# Pairing a minibinder with the strands of an adhesin

The target is an adhesin from Actinomycetes, possibly a single domain of it. Its site offers strands with backbone groups available for hydrogen bonding, and greasy side chains interspersed with charged ones. The chemical problem is to satisfy that backbone while accommodating both kinds of neighbor.

Target sequence: MHAEGRFGDCALDMASGQVRLDHVTALRGRLRAGEVTVGRLAGSARIDGGAAGVRIGEAEGIVRYTGSTGKVWIGHAWSDVDLGGASGGFDIDRADGSVTAKAGACPIRVGRMSRGKADLANASGGIEIGISEGTAARVDAESTKGRVRDSLPAQDGPGGFDDEVEVYARTRLDDIVIHPAAG

Starting binder: QHHPKPASVHVKQEDDDIKIDFNGDIVLDFNIEKLSGSKEYEDKNGNSVSIEKDGDDTTLTIKLVAPQ

The 68-residue binder pairs its first strand with target Q18, R20 and D22, and its sixth with target D9, A11, D13 and A15. Every structure here, and every gain, loss or tie, is calculated rather than measured. Each round makes substitutions in the parent sequence, the best binder so far.

## Round 1: position 62

The substitution is I to A at position 62, where isoleucine pairs with the backbone of target A11 and D13 and rests against L12 and V19.

This is predicted to destabilize the complex, so the parent stays. A62 loses those contacts and bonds to the backbone of target R20 instead, suggesting that the larger side chain helps hold the strand in place.

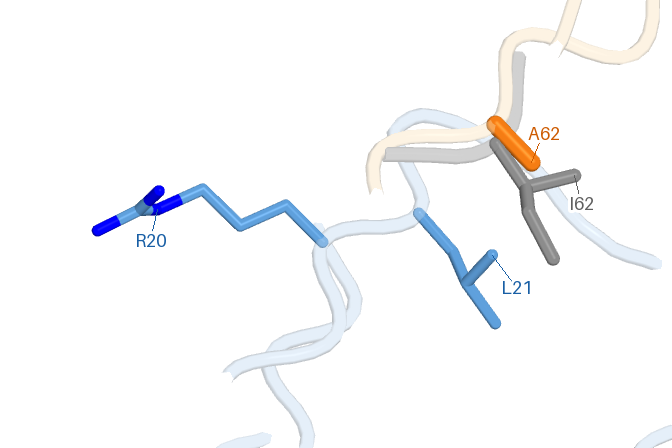
I to A at 62 near target R20 and L21, with the old side chain gray, the new one orange and target residues blue. Here and below, any dashes link polar atoms that lie close in one sampled model; a bond that most other predictions lack is treated as absent in the text.

## Round 2: positions 60, 62 and 67

I to M at position 62 comes with L to R at 60 and P to K at 67. L60 lies against target F7 and C10, while P67 grazes target S16.

Strong destabilization is predicted. The binder docks differently, with M62 at target M1 and H2, and neither R60 nor K67 keeps a lasting contact. Charge at a greasy position is one possible cause.

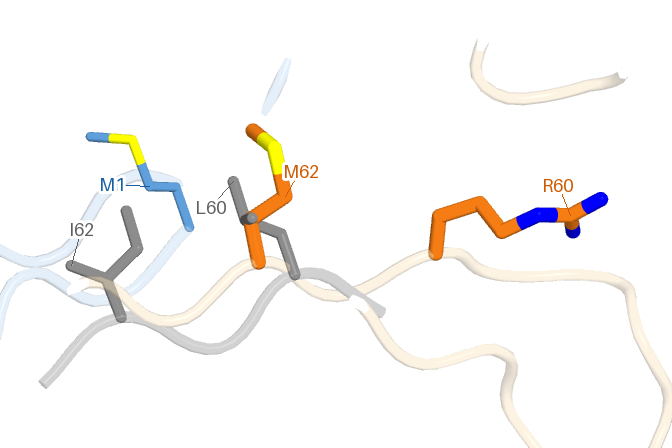
I to M at 62 and L to R at 60, with target M1.

## Round 3: positions 60, 64 and 67

This round combines L to Q at position 60, L to S at 64 and P to K at 67. L64 covers target M14 and V19, pairing with the backbone of D13 and A15.

The trio is predicted to destabilize the complex greatly, and no reliable docking emerges. Making two packing leucines polar probably removes too much hydrophobic contact.

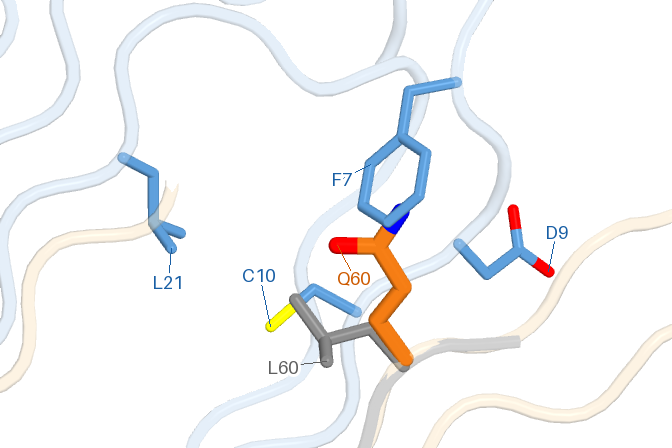
L to Q at 60, overlaid on the parent's pose near target F7, D9, C10 and L21.

## Round 4: position 9

V to I at position 9 enlarges a first-strand residue that pairs with target Q18 and R20.

Predicted stability is essentially unchanged, and the parent is retained. I9 makes the same backbone bonds, which may explain why an extra carbon matters little. Binder L64 also picks up target G17.

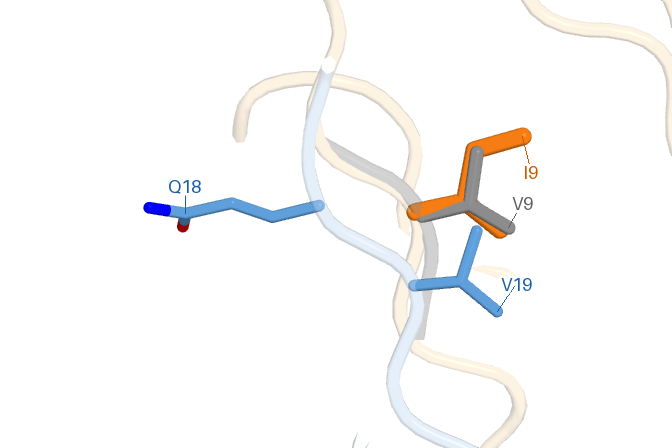
V to I at 9, beside target Q18 and V19.

## Round 5: positions 13, 64 and 66

Here we test Q to M at position 13, L to K at 64 and A to D at 66. Q13 hydrogen-bonds to target D22, L64 covers target M14 and V19, and A66 brushes target A15 and S16.

The complex is predicted to be much less stable, with no dependable placement. Lysine's charge may suit the leucine's greasy surroundings poorly, though the other substitutions could contribute.

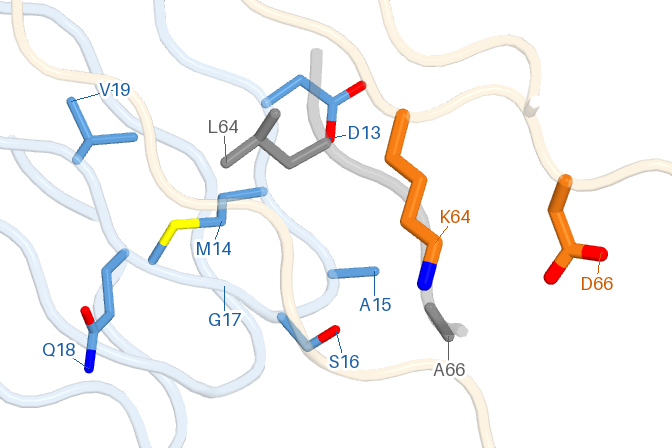
L to K at 64 and A to D at 66, overlaid on the parent's pose along target D13 to V19.

## Round 6: position 64

L to A at position 64, alone, trims the side chain lying on target M14 and V19.

That is enough to destabilize the predicted complex severely, leaving its arrangement uncertain. Alanine can still form backbone bonds, so the leucine's packing seems to anchor this end of the strand.

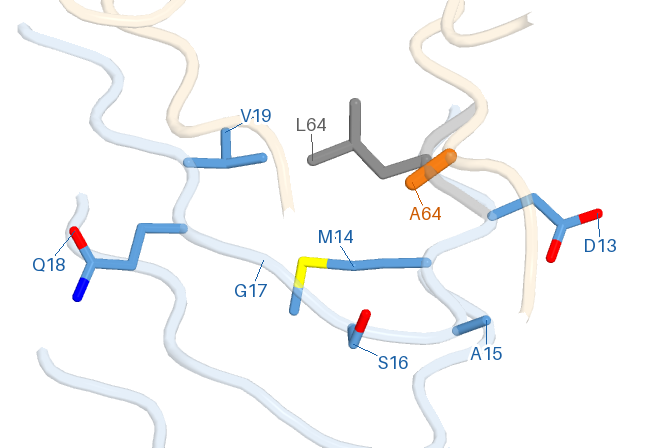
L to A at 64, overlaid on the parent's pose along target D13 to V19.

## Round 7: positions 62, 64 and 66

The substitutions are I to E at position 62, L to I at 64 and A to V at 66. The first two alter residues sharing target V19; A66 is peripheral.

Together they are predicted to destabilize the complex sharply, and no trustworthy pose results. Burying a carboxylate beside target L12 and V19 would be costly, but the changes are not tested separately.

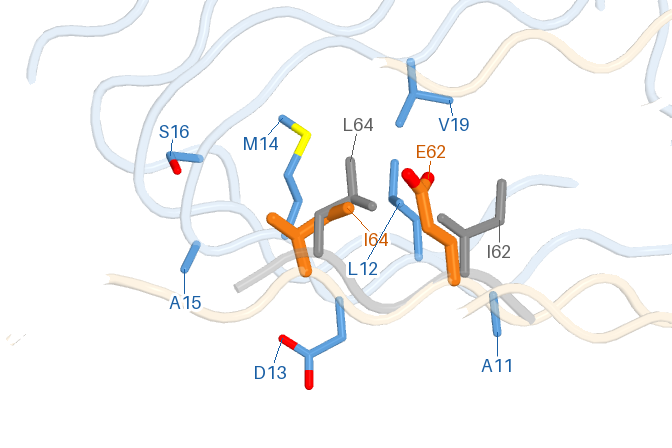
I to E at 62 and L to I at 64, overlaid on the parent's pose near target L12, M14 and V19.

## Round 8: positions 13, 59 and 62

Three tyrosines enter: Q to Y at position 13, T to Y at 59 and I to Y at 62. The old residues respectively bond to target D22, skim D9, and contact L12 and V19.

Predicted stability falls steeply, and the binder finds no convincing placement. A ring may be too bulky for the space I62 fills.

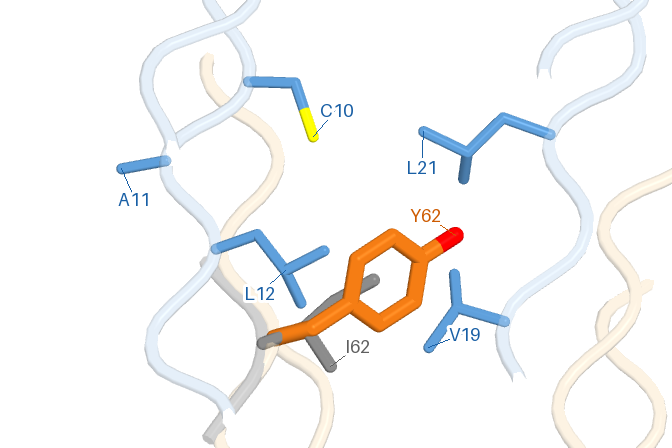
I to Y at 62, among target C10, A11, L12, V19 and L21.

## Round 9: positions 13, 64 and 65

Q to L at position 13 joins L to M at 64 and V to W at 65. Q13 bonds to target D22, L64 covers target M14 and V19, and V65 grazes target A15 and S16.

The set is predicted to destabilize the complex. M64 preserves the leucine's contacts and adds target G17, W65 stays peripheral, and L13 trades the D22 bond for contact with target R6. That lost bond may contribute.

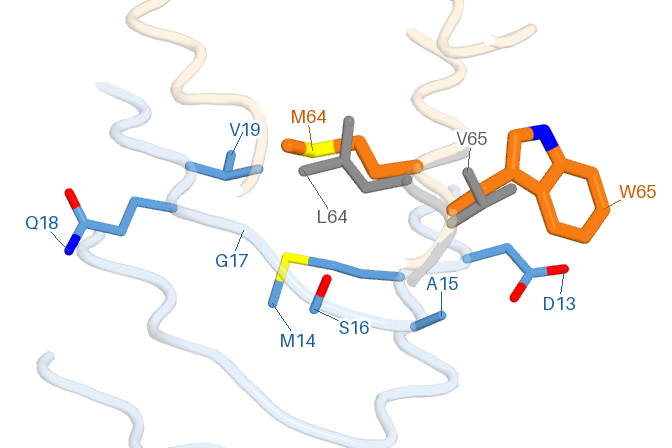
L to M at 64 and V to W at 65, along target D13 to V19.

## Round 10: position 10

H to E at position 10 replaces a first-strand histidine that leans on target R20 and hydrogen-bonds to D22.

This is predicted to stabilize the complex greatly, and the variant becomes the parent. E10 still rests on R20, but loses the bond and sits near the like-charged D22. Attraction to the arginine may outweigh that repulsion, although the contacts themselves do not explain the gain.

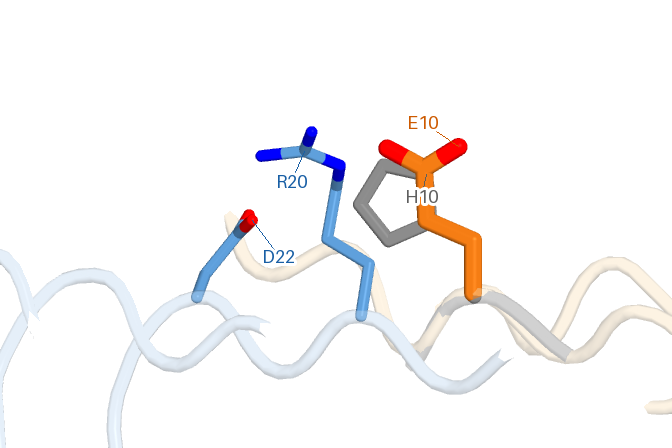
H to E at 10, with target R20 and D22.

## Round 11: position 32

I to L at position 32 reshapes a loop residue that, in the new parent, packs against target G5, R6 and F7.

Destabilization is predicted. L32 only skims all three, so branching appears to matter even at equal size.

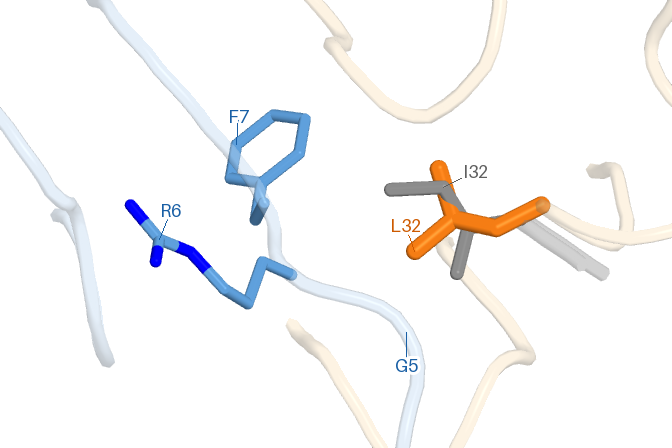
I to L at 32, beside target G5, R6 and F7.

## Round 12: positions 32, 33 and 61

I to V at position 32 accompanies E to Y at 33 and T to M at 61. I32 contacts target G5 to F7, while E33 and T61 lightly touch target H2 and A11, respectively.

The combination is predicted to destabilize the complex. Y33 reaches target G5 and M61 stays marginal, but V32 merely brushes target R6, and binder V11 and I51 leave target F7. Uncovering that ring is a plausible cost.

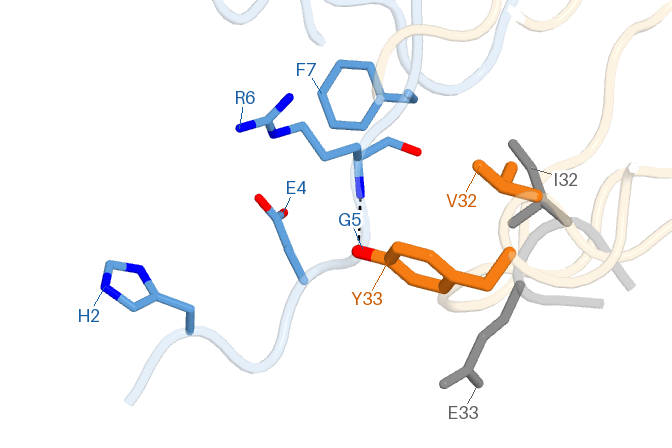
I to V at 32 and E to Y at 33, near target H2 and E4 to F7.

## Round 13: positions 8, 9 and 32

We combine S to D at position 8, V to I at 9 and I to V at 32. S8 grazes target Q18, V9 pairs with target Q18 and R20, and I32 contacts target G5 to F7.

A large loss of stability is predicted. The binder shifts, V32 loses steady contact, and binder I51 and T58 release target F7. Since I9 alone was neutral earlier, D8 or V32 is the likelier cause.

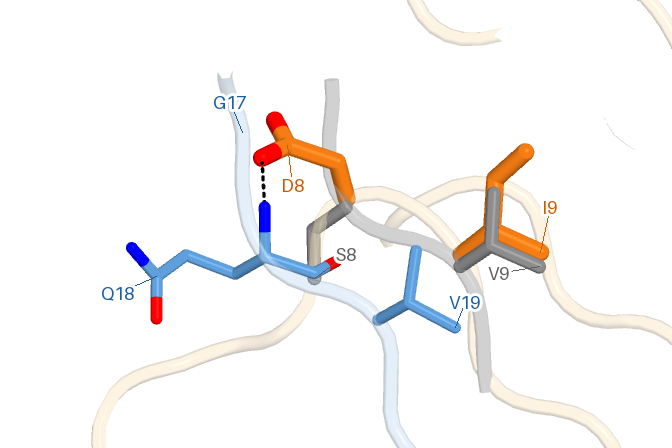
V to I at 9 and S to D at 8, near target G17, Q18 and V19.

## Round 14: positions 18, 33 and 64

The changes are I to V at position 18, E to Y at 33 and L to H at 64. Second-strand I18 contacts target F7, E33 skims target H2, and L64 covers target M14.

They are predicted to destabilize the complex heavily, leaving no reliable pose. Two hydrophobic contacts are altered at once, and either could be responsible.

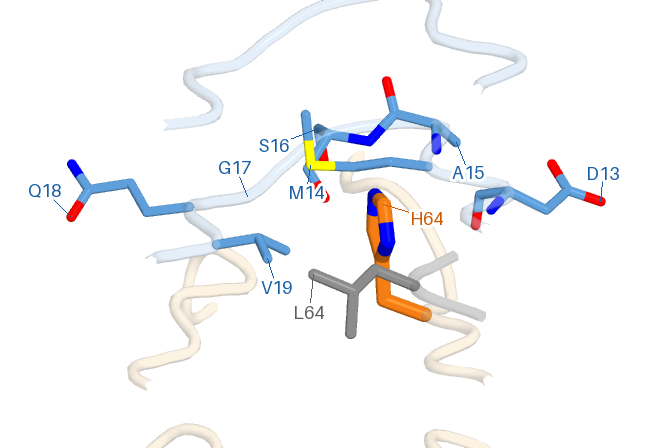
L to H at 64, overlaid on the parent's pose along target D13 to V19.

## Round 15: positions 16, 59 and 60

D to S at position 16 comes with T to I at 59 and L to V at 60. D16 bonds to the backbone of target G5, T59 rests on target D9, and L60 on target F7 and C10.

The predicted complex is less stable. S16 and I59 make only glancing contact, V60 keeps only its backbone bonds, and binder V11, I18 and I51 lose target F7. Binder D57 gains a salt bridge with target R6 but nears the like-charged D9, apparently too little compensation.

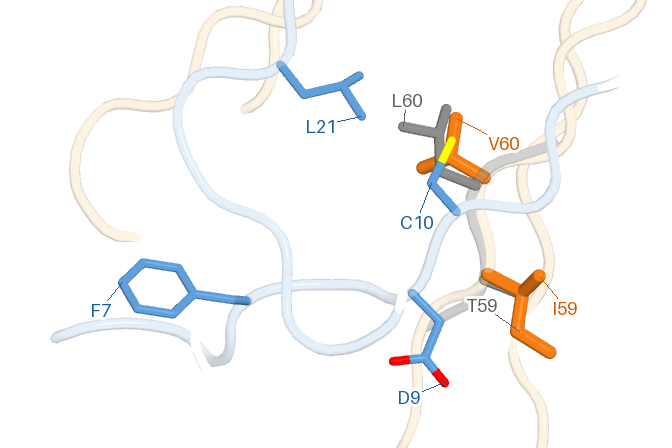
L to V at 60 and T to I at 59, near target F7, D9, C10 and L21.

## Round 16: positions 26, 41 and 61

This round makes I to E at position 26, Y to F at 41 and T to F at 61. Only T61 touches the target, lightly, at A11.

The trio is predicted to stabilize the complex and is carried forward. F61 packs against target A11, while E26 and F41 remain off the interface. Binder I51 loses target F7, and T58 its backbone bond to target G8. The ring's added coverage may help, but no substitution can be credited alone.

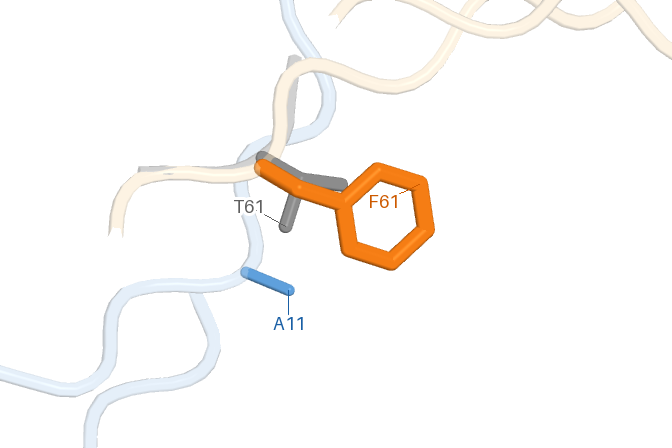
T to F at 61, beside target A11.

## Round 17: positions 9, 12 and 62

V to I at position 9 joins K to R at 12 and I to V at 62. V9 pairs with target Q18 and R20, K12 grazes target D22, and I62 now packs against target C10, L12 and V19.

The result is a large predicted destabilization. I9 and R12 keep the old contacts and binder L64 gains target G17, but V62 packs only on target L12. As with alanine, a shorter side chain probably underfills this space.

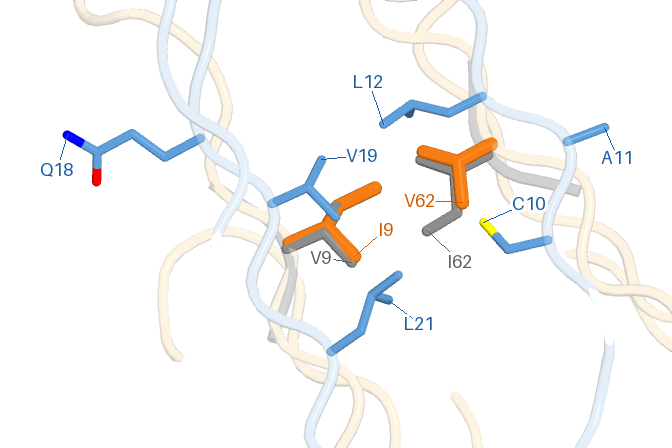
I to V at 62 and V to I at 9, near target C10 to L12, Q18, V19 and L21.

## What this target wants

The best design comes from round 16 and carries E10, E26, F41 and F61. It is predicted to form a much more stable complex than the starting binder, with a confidently modelled interface.

Final binder: QHHPKPASVEVKQEDDDIKIDFNGDEVLDFNIEKLSGSKEFEDKNGNSVSIEKDGDDTTLFIKLVAPQ

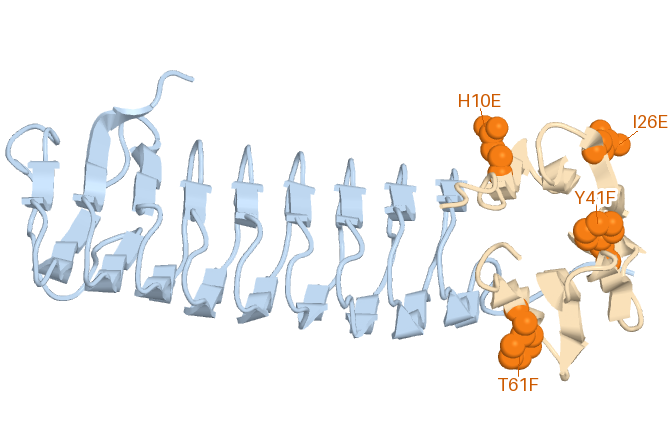
The final complex, with the target pale blue, the binder pale orange and the changed side chains as orange spheres.

The predictions favor two paired strands: binder A7, V9 and V11 along target Q18 to D22, and binder L60, I62 and L64 along target D9 to A15. On the latter strand they favor full-sized aliphatic side chains, with L60 on target C10, I62 on C10, L12 and V19, and L64 on M14. Binder I18 and I32 cover target F7, and even leucine is a poorer fit at 32.

Glutamate at position 10, beside target R20, gives the clearest single predicted gain. Position 9 accepts valine or isoleucine, while Q13 and F61 are supported only by combined changes. The predictions argue against shrinking 62 or 64, putting polar or charged groups at 60, 62 or 64, and uncovering target F7.